Biochemist: The target is the flagellar secretion chaperone FliS, from Paenibacillaceae.

Target sequence: MASQNISAYQSYQKNKYETASPHRLILMLYNGAVQYAMRAQRAIQSGDVKETNQYIQKTQAILYELISSLNEKEGGELARNLKNLYLYIIDRLIQANIKKNPDYIEEIIGHLNELKSAWEQIGKEVSLG

Starting minibinder sequence: SEEDEGLSPVERARKRLRKLKRRIRELEEQKKEAKAKGDEERAEEISKELFRVGMMALAALVELQAHQ

Predicted complex (target, then binder):
Amino acid sequence: MASQNISAYQSYQKNKYETASPHRLILMLYNGAVQYAMRAQRAIQSGDVKETNQYIQKTQAILYELISSLNEKEGGELARNLKNLYLYIIDRLIQANIKKNPDYIEEIIGHLNELKSAWEQIGKEVSLG
Amino acid sequence: SEEDEGLSPVERARKRLRKLKRRIRELEEQKKEAKAKGDEERAEEISKELFRVGMMALAALVELQAHQ
């Protein structure tokens, strides 16, 4: 199943063990989260409860992966703030699923794109490559 | 040093982001050197650190953007 459609998250999992650059890995996580959120949104709009649940769960899994990568001891308040933003997004995904409301997903996609854009800015500023 | 004593919270976050970006550059160079020597274990250790430092840099940038 996974081999037929390599999602951005599946590409992340593969490249994580093949020593791909961390800039690329974090981008793959955000791209995967956006892709899964968009699929969940379309599933909500079409009334497909099974696909809605599936893609919300996949989006949440990526957010938990991002949370697990934060080091709160070293990162302090900044790491806690970013973790709290991820937890907020996870809660909005829960509410989107409960209410079957695609507007919640649109808000979530906005947050994910802002995070992705910030990460792209860091990559440009440190000339990762 | 005591350079942080006169800084506003925004200035401290900006200073931290600059330090984190410099650390990323240093780690990328070390990873290139490790790979050139065939030291895959060292390259993997550096990659894990880069991921963590990258997440801290992202957290710092997001904080700064919230103040603008």
């Amino acid at each position: 199943m996974a081999s037929q459609n390599i999602s951005a998250y599946q590409s992340y999992q593969k490249n994580k063990y093949e020593t791909a650059s961390p800039h690329r890995l974090i981008l793959m996580l955000y791209n995967g989260a956006v892709q899964y959120a968009m699929r969940a949104q379309r599933a909500i709009q079409s009334g497909d409860v099974k696909e809605t649940n599936q893609y919300i769960q996949k989006t949440q899994a990526i957010l938990y992966e991002l949370i697990s990568s934060l080091n709160e001891k070293e990162g302090g308040e900044l790491a806690r703030n970013l973790k709290n933003l991820y937890l907020y997004i996870i809660d909005r995904l829960i509410q989107a699923n409960i209410k079957k409301n695609p507007d919640y997903i649109e808000e979530i996609i906005g947050h994910l794109n802002e995070l992705k854009s910030a990460w792209e800015q860091i990559g440009k500023e440190v000339s990762l490559g | 040093s005591e350079e942080d004593e006169g800084l506003s919270p925004v200035e401290r976050a900006r200073k931290r982001l600059r330090k984190l970006k410099r650390r990323i550059r240093e780690l990328e160079e070390q990873k290139k050197e490790a790979k050139a020597k065939g030291d895959e274990e060292r390259a993997e250790e550096i990659s894990k650190e880069l991921f963590r430092v990258g997440m801290m840099a992202l957290a710092a940038l997001v904080e700064l953007q919230a103040h603008q």

Structural biologist: All the structures and binding outcomes here are computed predictions, and none has been measured.

Biochemist: The first step changes E28, on the binder's first helix, which only grazes target P22. Verdict on E28F?

Structural biologist: Detrimental, by prediction, so the starting design remains our reference, the best so far. The variant has no reliably modelled pose. An aromatic ring may fit poorly at this edge of the interface.

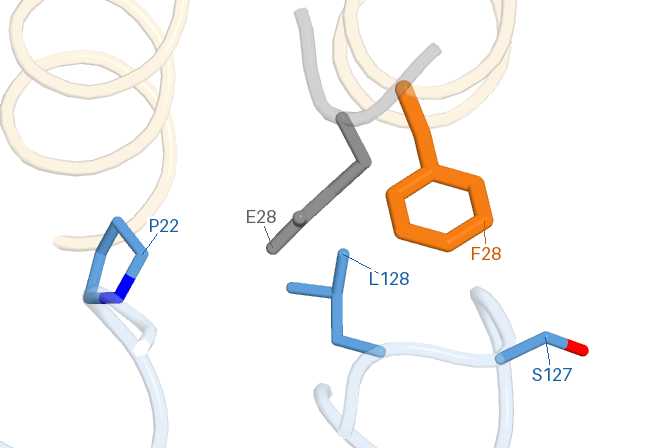
Binder change E28F near target P22, S127 and L128, with the old side chain in gray, the new one in orange and target residues in blue. In every panel, a dashed line is a polar contact in that particular model; some don't hold up in repeat predictions, and the text doesn't count them.

Biochemist: The same glutamate beside target P22 can become glutamine. E28Q: keep or toss, binding-wise?

Structural biologist: Toss; predicted binding worsens, again without a dependable pose. Glutamine is nearly the size of glutamate, so bulk cannot explain both results. Both changes remove a negative charge, which may be what matters here.

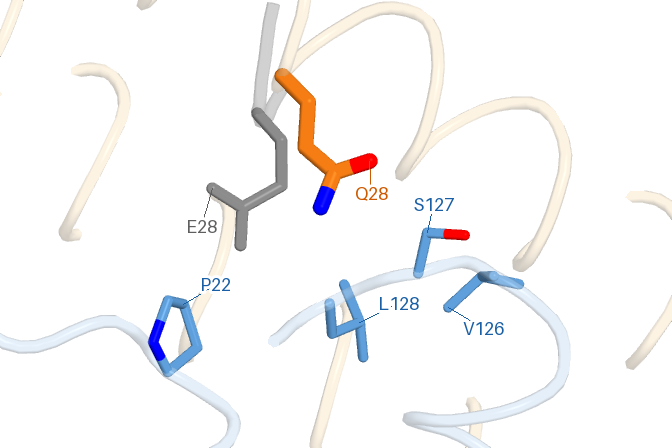
Binder change E28Q with target P22, V126, S127 and L128.

Biochemist: One turn along, binder K31 brushes target T19, A20 and P22. Does the K31L variant enhance binding?

Structural biologist: No, predicted binding is essentially unaltered, and the reference stays. Leucine makes no lasting contact with the target, which suggests that the lysine's light touches contribute little.

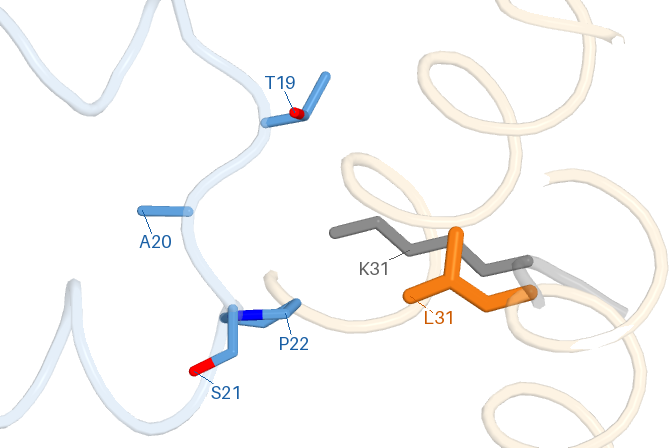
Binder change K31L beside target T19, A20, S21 and P22.

Biochemist: On the binder's second helix, S47 just reaches target P22. Does S47Y disrupt association with the target?

Structural biologist: Yes, association is predicted to suffer, so serine stays. The variant cannot be placed with confidence. Tyrosine may need more room than this spot offers.

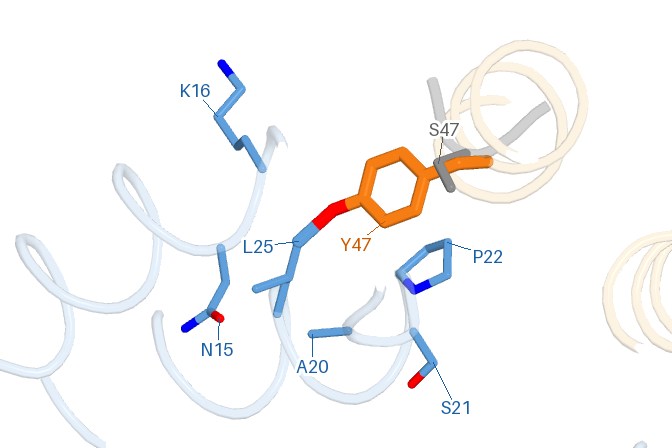
Binder change S47Y with target A20, S21, P22 and L25.

Biochemist: Near the end of that helix, binder E63 rests against target L78 and hydrogen-bonds to N81. If we introduced E63H, should we expect the binder to improve?

Structural biologist: Yes, improvement is expected, and this becomes the reference. Histidine keeps the L78 contact but loses the hydrogen bond. Elsewhere, binder A13 now meets target L78, and binder M56 meets target A79. Closer nonpolar packing around this patch may outweigh the lost bond.

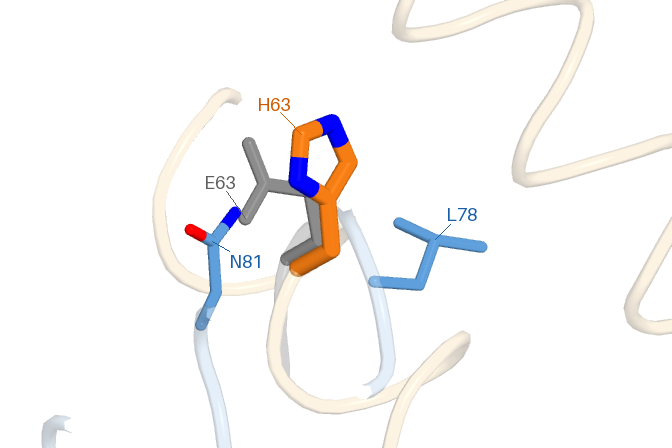
Binder change E63H beside target L78 and N81.

Biochemist: In that reference, R52 on the binder's second helix forms a salt bridge with target E74. Say we engineered in R52L. Gain, loss, or no real change in binding?

Structural biologist: A predicted loss, so arginine stays. Leucine only skims target S69 and cannot pair with a carboxylate. Binder E49 also lies near target E74, so the arginine may help offset repulsion between the two acids.

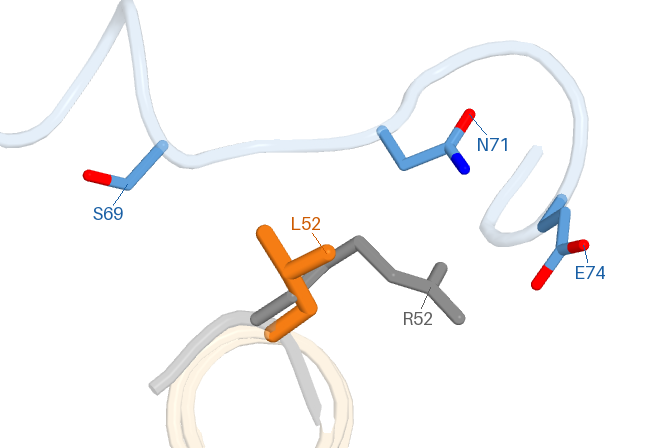
Binder change R52L with target S69, N71 and E74.

Biochemist: Nearby, binder L50 sits against target P22. Verdict on L50M?

Structural biologist: Detrimental in the predictions, and we keep leucine. Methionine still meets P22, but other contacts shift. Binder K21 and M56 gain packing against target E125 and E74, respectively, while binder R16 loses target L78 and M56 loses target A79. That trade may be unfavorable, though the local contact does not explain the result.

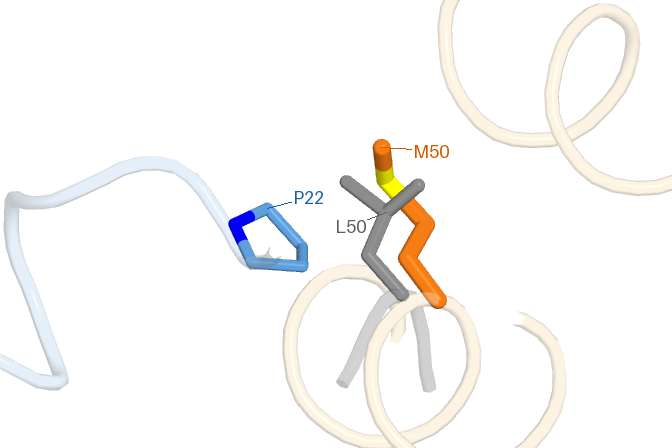
Binder change L50M beside target P22.

Biochemist: On the first helix, binder R25 lies against V126 and G129, at the target's C-terminal end. R25E: keep or toss?

Structural biologist: Toss; predicted binding worsens sharply, and no trustworthy pose emerges. The change puts a negative charge near target E125 and shortens the side chain that covers V126. Repulsion and lost packing are both plausible causes.

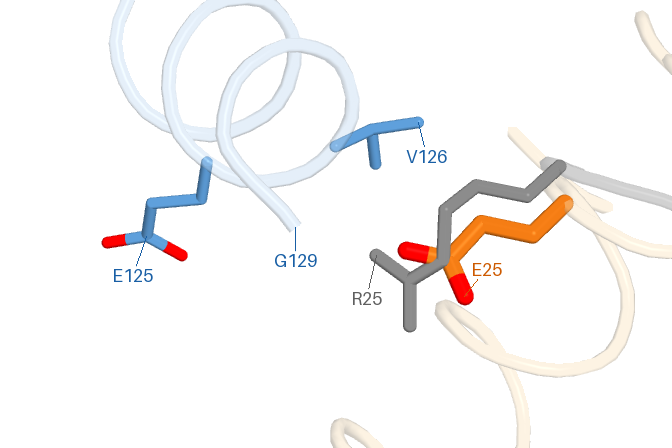
Binder change R25E with target E125, V126 and G129.

Biochemist: E44, on the binder's second helix, has no consistent contact with the target. Does the E44S variant enhance binding?

Structural biologist: Yes, it enhances predicted binding, and it joins E63H in the reference. Serine makes no consistent contact either, so the contacts do not explain the gain. An indirect effect of removing the charge is possible.

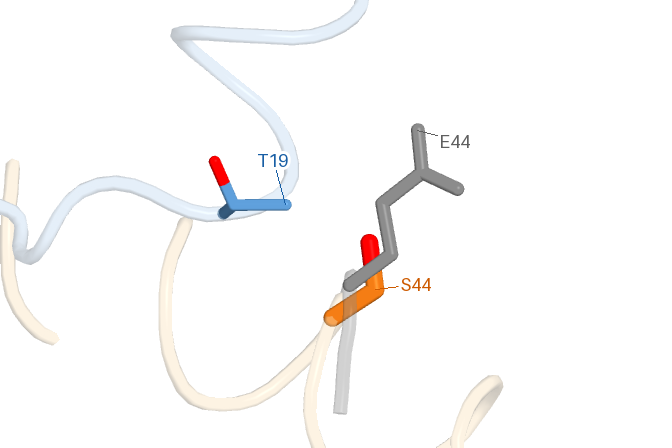
Binder change E44S with target T19.

Biochemist: Back on the first helix, binder K21 forms a salt bridge with target E125 and leans on V126. Does K21R disrupt association?

Structural biologist: Yes, modelled association is severely disrupted, so lysine stays. Arginine retains the salt bridge but loses the V126 contact. Its broad, flat head may not allow both at once, although that alone hardly accounts for so large a drop. Conserving charge does not guarantee the same fit.

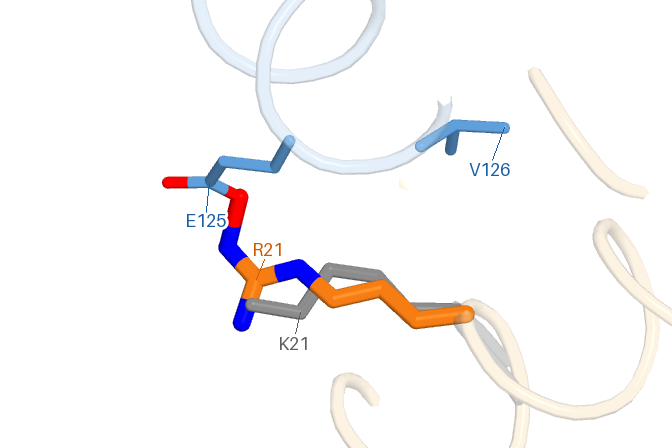
Binder change K21R beside target E125 and V126.

Biochemist: A59, on the binder's second helix, nestles against target L78 and L82. If we introduced A59L, should we expect an improvement?

Structural biologist: No, expect a steep decline, and the reference stands. The prediction finds no convincing bound arrangement. Leucine suits these neighbors chemically, but alanine's methyl group probably fills the available space, so anything much larger could push the helices apart.

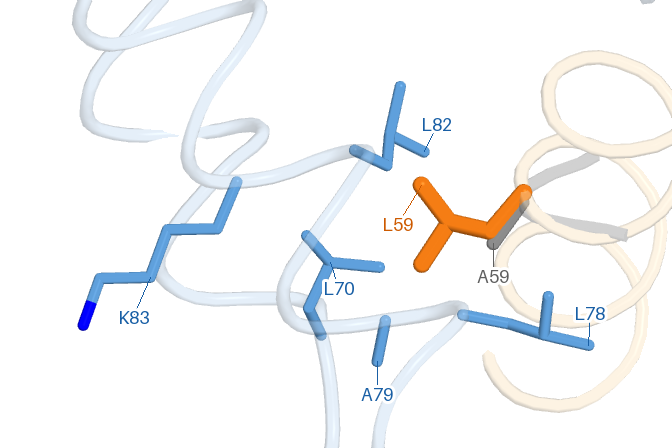
Binder change A59L, laid onto the reference's pose, with target L70, L78, A79, L82 and K83.

Biochemist: Next door, binder L58 is surrounded by target Y30, L82, A118, W119 and I122. Say we engineered in L58D. Gain, loss, or no real change?

Structural biologist: A large predicted loss, with no reliable pose, so leucine stays. Aspartate would leave this hydrophobic pocket underfilled and bury a charge with no positive partner. Stripping water from a carboxylate is costly, which probably adds to the price of the lost packing.

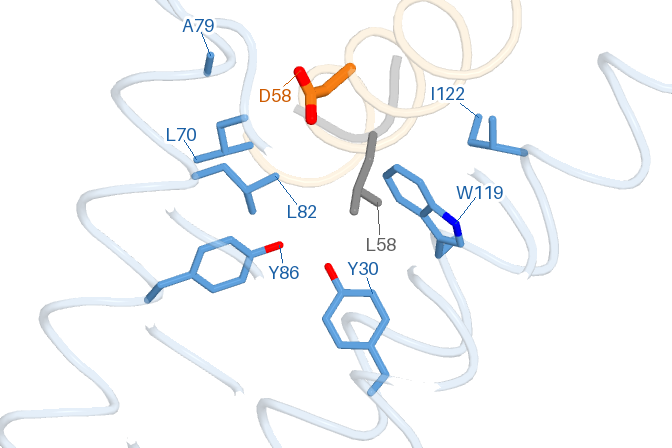
Binder change L58D among target Y30, L82, Y86, W119 and I122.

Biochemist: This step returns to binder K31, which in the current reference only grazes target P22. Verdict on K31R?

Structural biologist: Beneficial, as computed, and it is carried into the reference. Arginine hydrogen-bonds to the backbone of target T19 and rests against S21. Its reach and extra hydrogen-bond donors may let it engage a stretch that neither lysine nor leucine holds.

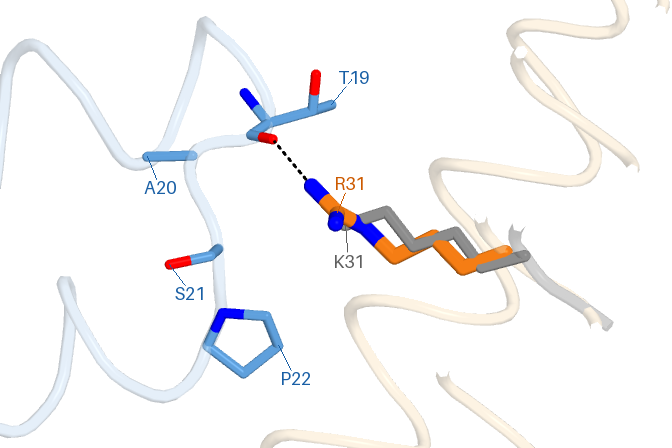
Binder change K31R with target T19, A20, S21 and P22.

Biochemist: On the second helix, binder F51 contacts target P22, L25, I26 and S69. F51I: keep or toss, binding-wise?

Structural biologist: Keep; predicted binding improves, giving a new reference. Isoleucine retains only the P22 contact, while binder M55 picks up target S69. The smaller side chain may let the helix settle more comfortably, so touching more of the target is not necessarily an advantage.

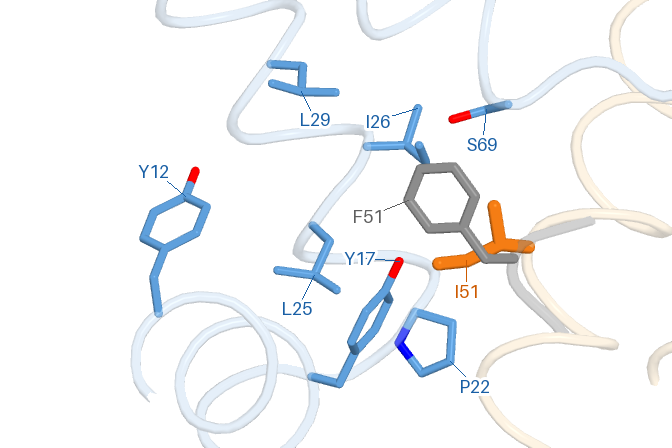
Binder change F51I with target P22, L25, I26 and S69.

Biochemist: A turn earlier, binder K48 makes no persistent contact with the target. Does the K48R variant enhance binding?

Structural biologist: No, computed binding is about the same, and the reference keeps lysine. Arginine finds no stable partner either. Binder E49 is no longer close to the like charge of target E74, but that brings no evident benefit.

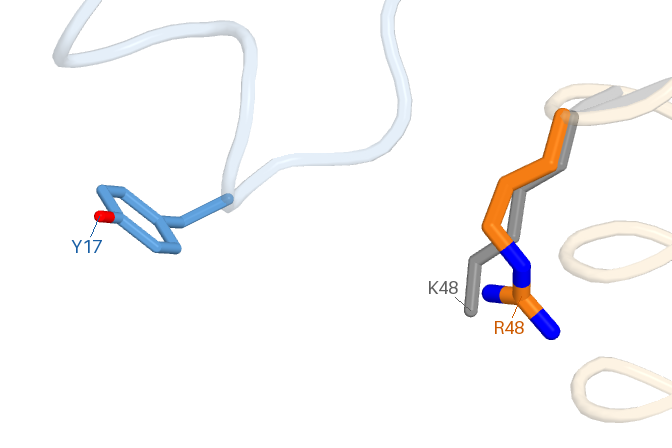
Binder change K48R with target Y17.

Biochemist: Consider binder A59 again, against target L78 and L82. Does A59N disrupt association?

Structural biologist: Yes, association is predicted to be badly disrupted, with no dependable pose, and alanine stays. Asparagine brings a polar amide to a greasy patch. Since nonpolar leucine also fares far worse than alanine, size is the likelier shared problem.

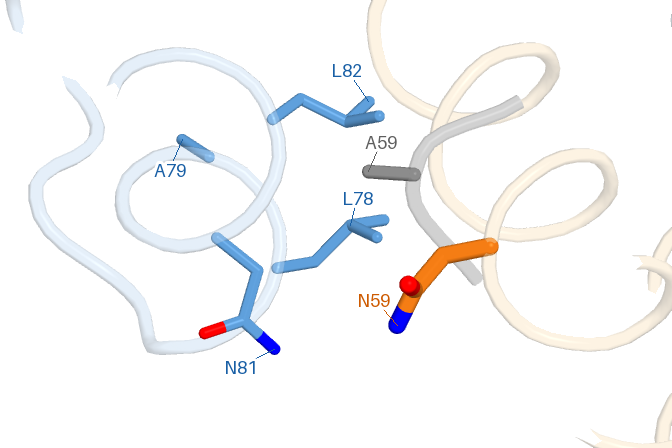
Binder change A59N beside target L78, A79, N81 and L82.

Biochemist: Binder L50 still rests on target P22. If we introduced L50G, should we expect the binder to improve?

Structural biologist: No, expect no meaningful change, so the reference holds. Glycine scarcely reaches P22, but binder A43 now touches target T19, binder S47 hydrogen-bonds to the backbone of target A20, and binder E49 moves away from target E74. These shifts may offset the lost packing. As with methionine, the outcome may depend on how the rest of the interface adjusts.

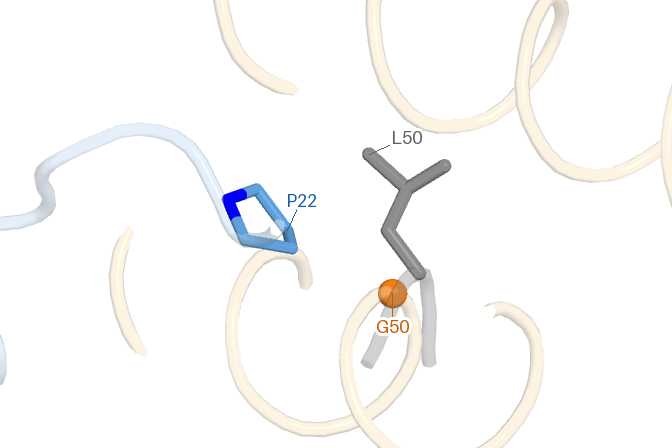
Binder change L50G beside target P22.

Biochemist: Which design comes out best overall?

Structural biologist: The one carrying K31R, E44S, F51I and E63H. It is predicted to bind far better than the starting design, and its interface is modelled with confidence.

Final sequence: SEEDEGLSPVERARKRLRKLKRRIRELEEQRKEAKAKGDEERASEISKELIRVGMMALAALVHLQAHQ

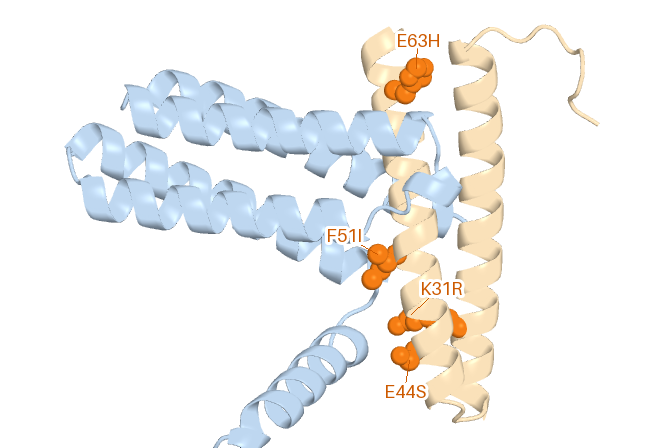
The whole final complex, with the target in pale blue, the binder in pale orange and the side chains that differ from the start as orange spheres.

Biochemist: So what does this target want from a binder?

Structural biologist: The predictions favor a closely fitted hydrophobic face on the binder's second helix. L58 fills the pocket lined by target Y30, L82, A118, W119 and I122, and a small alanine at 59 fits against target L78 and L82. Binder M55 spans target I26, L66, S69, L70 and Y86, while binder M56, A57 and L61 extend the face, though no step tests those four.

Around that core, they favor binder K21 and R25 facing target E125 and V126, arginine at 52 near target E74, and histidine at 63 against target L78. Near target P22, they prefer glutamate at binder position 28, isoleucine over phenylalanine at 51, and arginine at 31, which in the final model rests on P22 instead of bonding to T19. Serine at 44 helps for no clear reason.

They argue against a charge in place of binder L58, extra bulk at 59 or 47, methionine at 50, an acid at 25, and even the conservative exchange of lysine for arginine at 21.